User: The target is an NlpC/P60 domain-containing protein from Propionibacteriaceae.

Target sequence: MAENIAPGQLPAASVEEAMAKAASMTGNWGYQNMCLSLVATFYGYTSAGEVGAQQAAATISAAGQMHTDLTNIPVGALIWYDGTPVGNPYGHVAMYAGDGMVFSNGAPTGVGLIPLHEPADGWGEPIIGWSSVWLPTATK

Starting nanobody, numbered sequentially: QVQLQESGGGLVQAGGSLRLSCAASGSILSTDLMGWYRQAPGKQREFVAISFATQRIYAGSVKGRFTISRDNAKNTVYLQMNSLEPEDTAVYYCNVGTRRGNYWGQGTQVTVSA

In silico complex, binder last:
């Protein structure tokens, strides 16, 4: 069971299922300020646990699982953003949708597609990197 | 803003095909979301298919039977629906998501008879 280990266990949904779920949630306003819960929902989890995206990203980095090369990000990967420069202790996370876009809350549609770099360029939250689907405290 | 004109709905026998079209007015980028949702009586609206840039994403219930395509020069998105089943009966809505807002068409009825 090595593929479903702490920290982070996410085999509940395929990338294709997560993308379909995210698309179906376009226009949902129920996830404002709940970015980690949103991406957990894409992948079929009912809870992201107690931590925010900033802490989850730190855990992933400490485990050596944060990737900073943005040239070949896999569709379905989680993109982590640093909230520190703007005083956001929770940071931000979104799901990579391909073609330089992510599914995220905070879009003009609530949940929706925004450019990969929009949280950095528009919200002041630089990209930390990307990881495989790894939600350290998520539950089914 | 963005205005949407849907067409192509109608009555069709099971096993048949329909092609829906949705023309958008206004400024639409190839990376903006254009897609289709549907709502059957008494049910919540559900995702059918979306398109942005090179990505095409389908609901599991329609994958392999429906094809979304797009003509960016005409700001038009299409839904080719093959092998239609009575369970596909619904009002089909066009959706366009841009950085400026989320826009919905008025809907077009698709009815699939046994």

All structures and binding effects here are computational predictions, with no experimental measurements behind them.

What does T54R+G97L do to the nanobody?

Model: T54, in CDR2, hydrogen-bonds to target D99 through backbone and side chain; G97, in CDR3, has no steady contact. The mutant is predicted to bind worse and cannot be placed reliably. Arginine could pair with aspartate, but may be too long to replace threonine's close bond.

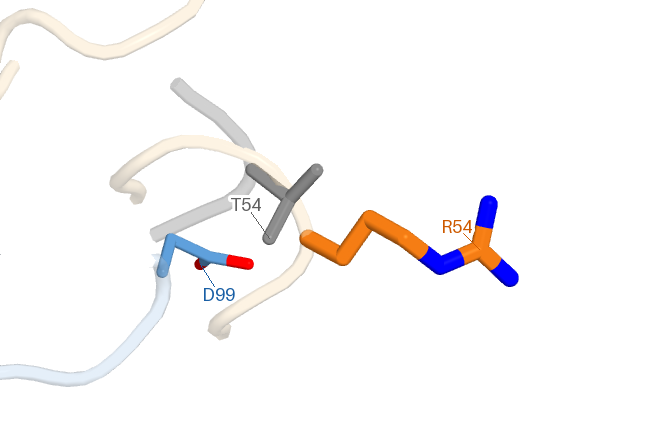
T54R near target D99, with the old side chain gray, the new one orange and target residues blue. Only one of the repeated predictions is pictured each time, with dashes for its possible hydrogen bonds; the text goes by what most predictions agree on, which may be fewer bonds.

User: What about T31L+T54Y?

Model: T31, in CDR1, grazes target M101, and T54 bonds to target D99. This pair is predicted to be deleterious. Its placement is uncertain; a bulky ring may disturb the D99 bonds, though either edit could be responsible.

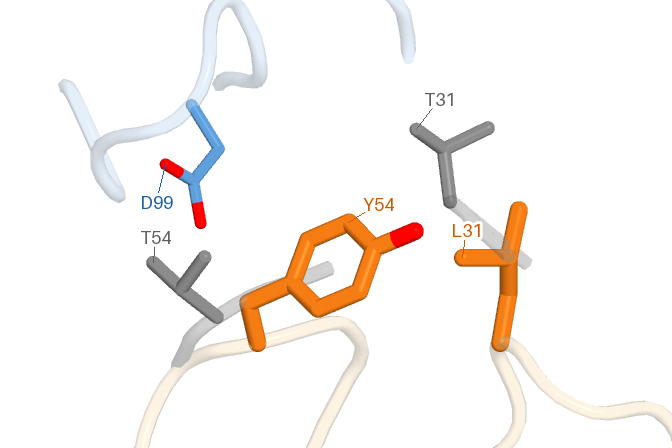
T31L+T54Y, with target D99.

User: And I50L+T54S?

Model: I50, in CDR2, rests against target A23, while T54 holds target D99. By the model, the mutant is less likely to bind, and its position is unresolved. Serine keeps a hydroxyl and leucine stays hydrophobic, so exact shape may matter at one or both sites.

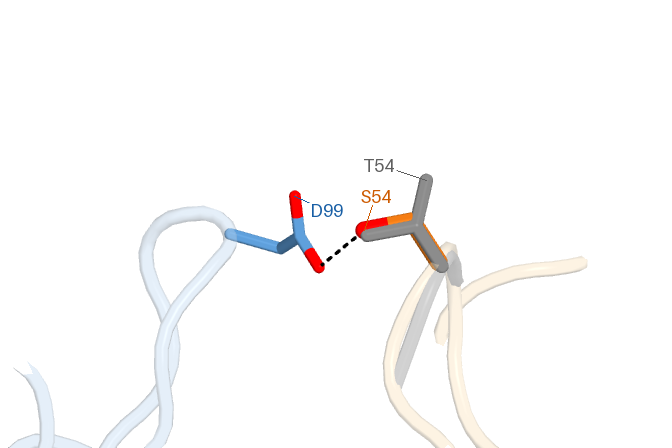
T54S beside target D99.

User: How does I57N+N102L fare?

Model: I57, in CDR2, lies against target M19, and N102, in CDR3, against target T109. The combination is predicted to be damaging. No dependable complex emerges, but polar asparagine plausibly makes a poor partner for methionine, and N102L may also contribute.

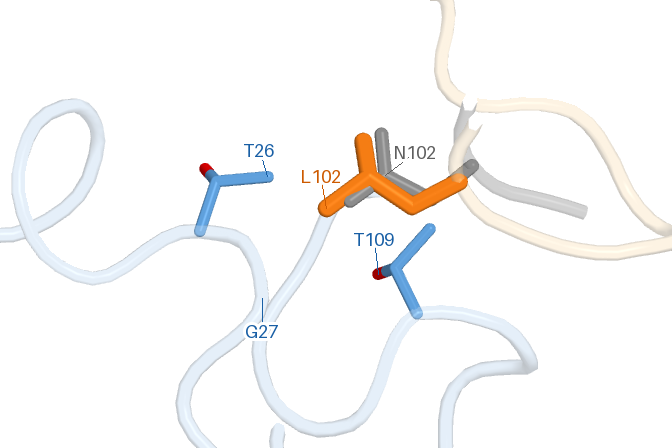
N102L with target T26, G27 and T109.

User: What happens with F52E+Y58F?

Model: Both lie in CDR2: F52 covers target A97, M101 and L113, while Y58 has no lasting contact. Predicted binding is worse, with no trustworthy arrangement. A charge on that hydrophobic patch is the likelier cause, although it is not isolated.

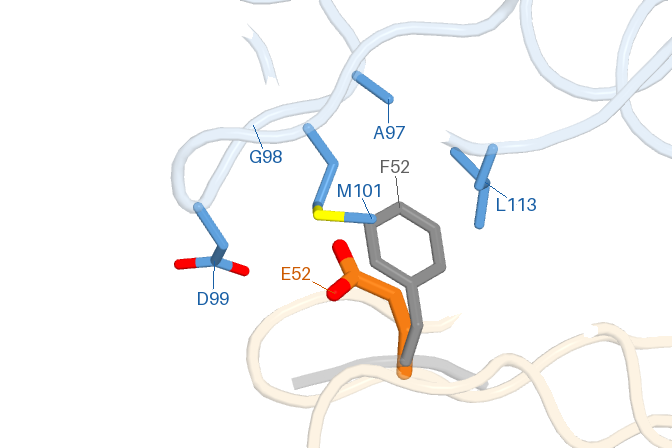
F52E overlaid on the working design's pose, near target A97, M101 and L113.

User: And G101L alone?

Model: G101, in CDR3, only brushes target T109. The edit is predicted to be neutral, so the starting sequence remains the working design. The mutant's placement is uncertain, leaving no evidence of a useful leucine contact.

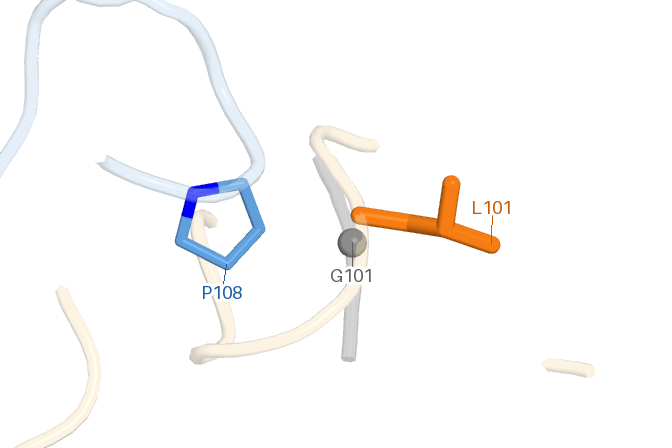
G101L near target P108.

User: What does F52V do?

Model: It replaces the ring lying over target A97, M101 and L113. The mutant is predicted to bind worse and finds no reliable fit. Valine is hydrophobic too, but probably too small to span the patch.

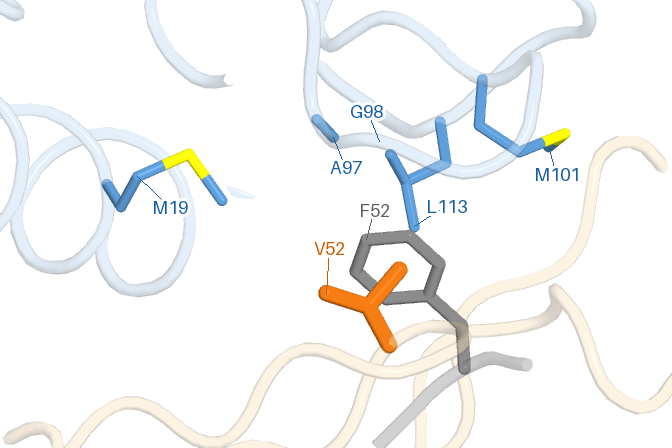
F52V with target M19, A97, M101 and L113.

User: How about T31I+T98E?

Model: T31 skims target M101, and T98, in CDR3, skims target P108. Together the edits are predicted to be deleterious. The complex is poorly defined, and such faint original contacts do not explain the loss.

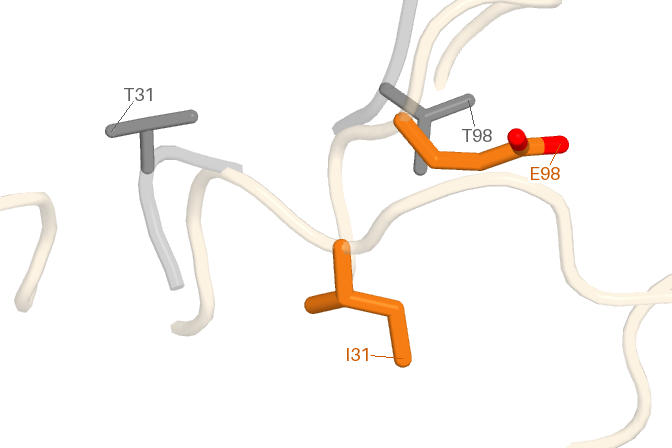
T31I+T98E overlaid on the working design's pose, with no target residue close enough to draw.

User: And T54I+G101N?

Model: T54 bonds to target D99, and G101 brushes target T109. The model makes this mutant less likely to bind and cannot place it firmly. Isoleucine keeps threonine's branching but lacks its hydroxyl, probably costing a bond to D99; the asparagine's share is unknown.

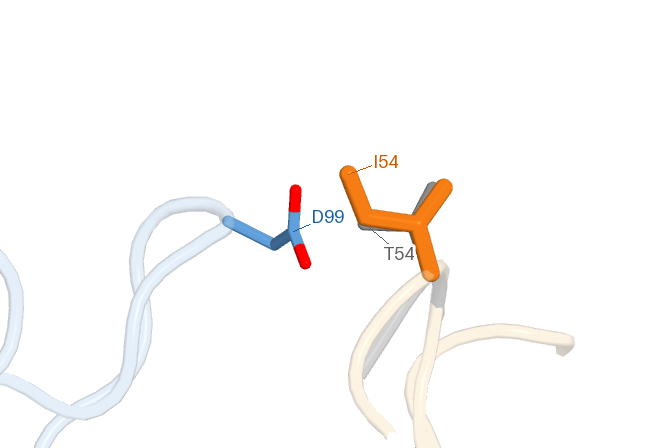
T54I beside target D99.

User: What about I50E+F52Y?

Model: I50 meets target A23, and F52 meets target A97, M101 and L113. The pair is predicted to be damaging, and its binding geometry is unclear. Both edits add polarity against nonpolar surfaces, which may be costly to bury.

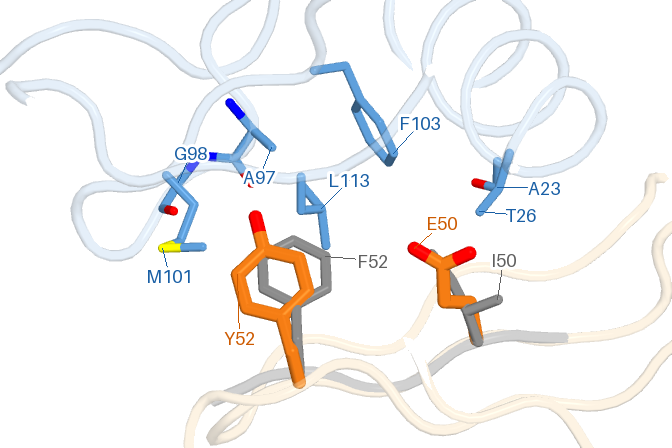
I50E+F52Y overlaid on the working design's pose, near target A23, A97, M101 and L113.

User: What does G97Q do?

Model: The nanobody's G97 has no side chain and no steady target contact. The mutant is predicted to bind better and becomes the working design. Q97 leans against target T26 and hydrogen-bonds to it, suggesting that a long polar side chain bridges a gap glycine leaves open.

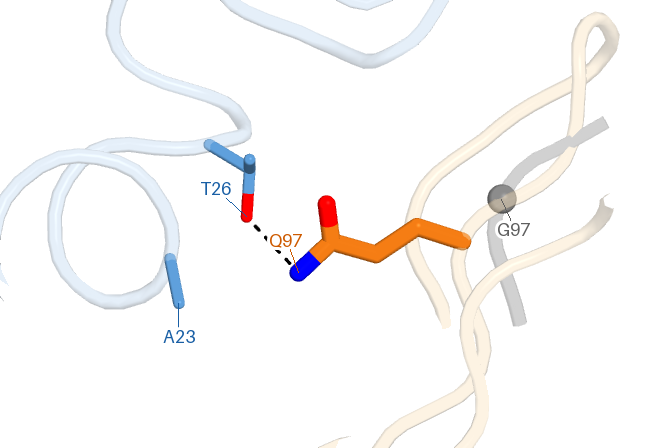
G97Q with target A23 and T26.

User: From there, I57L+Y58F?

Model: In the working design, I57 touches target M19 and A20, while Y58 makes no consistent contact. Binding is predicted to be worse, so neither edit is kept. L57 retains M19 but loses A20, which F58 only grazes. Thinner coverage of this helix may be the cause.

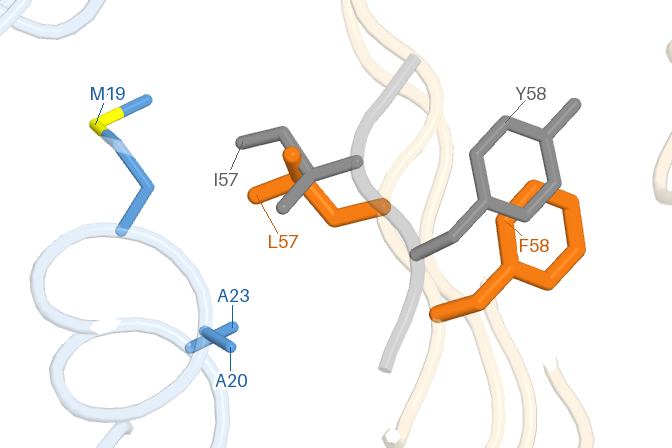
I57L+Y58F with target M19, A20 and A23.

User: And Q55F+G101Y?

Model: Q55, in CDR2, hydrogen-bonds to target D99, and G101 lightly touches target T109. This mutant is predicted to bind far worse, with no credible placement. Phenylalanine cannot make glutamine's side-chain bond, a plausible cost, though tyrosine's bulk may also matter.

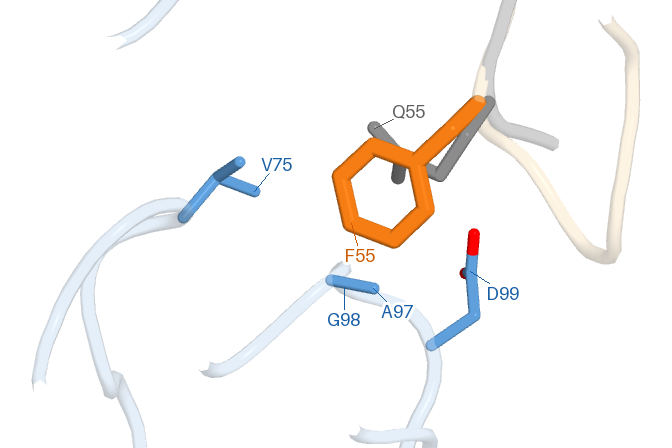
Q55F overlaid on the working design's pose, near target V75, G98 and D99.

User: What happens with R99Y+G101I?

Model: In CDR3, R99 makes only glancing contact with target P108, as G101 does with target T109. The pair is predicted to be strongly beneficial, and both edits join the working design. Y99 lies against target P108, I114, P115 and E118 and hydrogen-bonds to E118, while I101 still just brushes T109. Tyrosine's ring and hydroxyl seem to suit this hydrophobic patch with an acidic edge, although no mutant separates the edits.

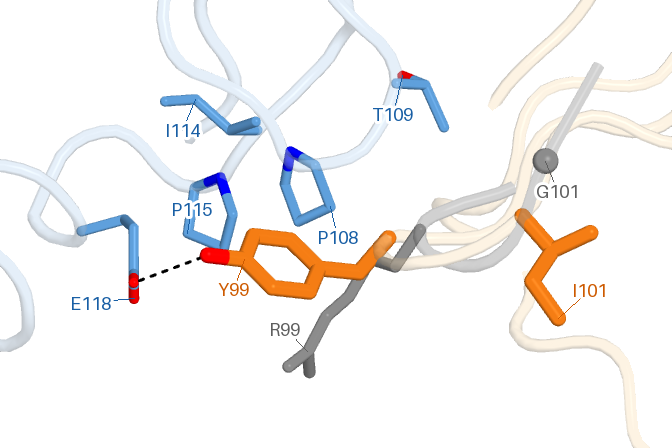
R99Y+G101I with target P108, T109, I114, P115 and E118.

User: How does F52L fare?

Model: F52 still spans target A97, M101 and L113. By the model, the mutant is far less likely to bind, so phenylalanine stays. L52 keeps M101 and L113 but loses A97. Elsewhere, nanobody Y37 loses a hydrogen bond to target T26, Q55 trades its side-chain hold on target D99 for a backbone bond, and L33 settles against target L113. As with valine, a smaller side chain seems to underfill the patch, here shifting other contacts too.

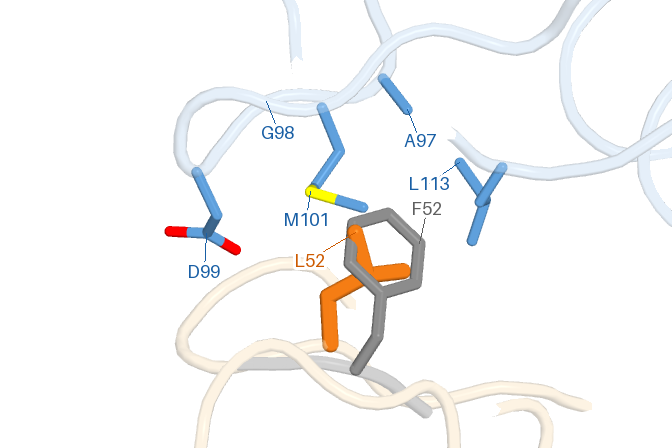
F52L with target A97, D99, M101 and L113.

User: And L33M+I57W?

Model: L33, in CDR1, grazes target L113, while I57 now contacts target M19, A20 and F103. The pair is predicted to be advantageous and is carried forward. M33 rests on target T26, and W57 spreads across target E16, M19 and V75. Nanobody Q97 swaps its hydrogen bond to T26 for one to the backbone of target L113, and Q55 nestles less closely against target D99. Tryptophan's broad face and methionine's flexible reach may both help; neither is isolated.

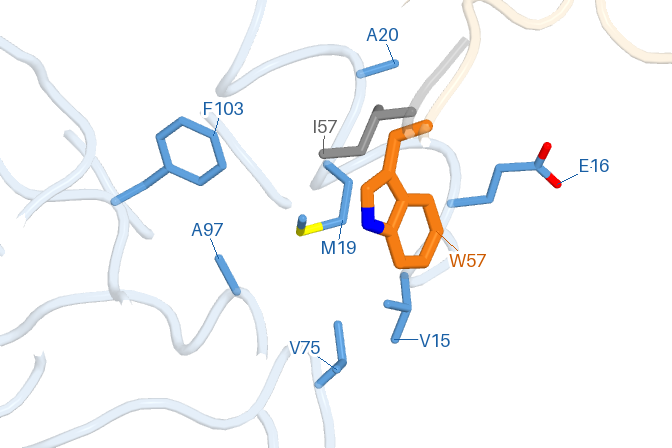
I57W with target E16, M19, A20, V75 and F103.

User: Which design is best overall?

Model: The one carrying L33M+I57W+G97Q+R99Y+G101I, which is predicted to bind far better than the start and has a confidently modelled interface.

Final sequence: QVQLQESGGGLVQAGGSLRLSCAASGSILSTDMMGWYRQAPGKQREFVAISFATQRWYAGSVKGRFTISRDNAKNTVYLQMNSLEPEDTAVYYCNVQTYRINYWGQGTQVTVSA

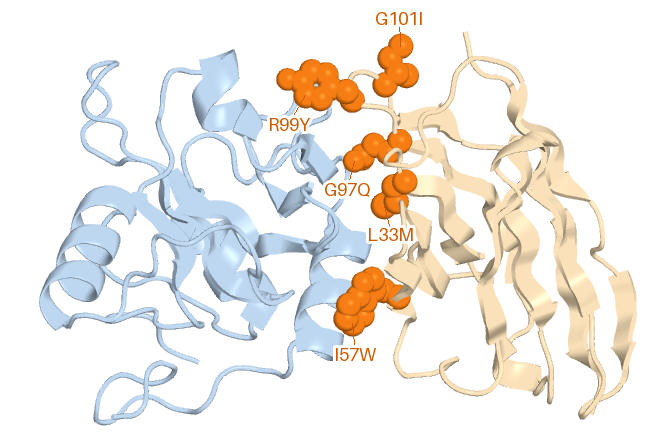
The final complex, with the target pale blue, the nanobody pale orange and side chains that differ from the start as orange spheres.

User: What does this target want from a binder?

Model: The predictions favor an aromatic core with well-placed hydrogen bonds around it. Nanobody F52 covers target A97, M101 and L113, while T54 and Q55 bond to target D99. Along the target's helix, framework Y37 bonds to the backbone of A23, F47 and I50 supply hydrophobic contact, and K63 forms a salt bridge with E16.

They also favor a long polar side chain at nanobody position 97, where glutamine can reach target T26 or the L113 backbone. As parts of paired edits, they favor tyrosine at 99 for target P108, I114 and E118, tryptophan at 57 over target M19 and V75, and methionine at 33 against target T26. Position 101 offers little direct contact.

The clearest thing to avoid is shrinking F52. Paired edits also argue, less firmly, against replacing T54 or Q55, or putting charged or polar side chains at nanobody positions 50, 52 and 57.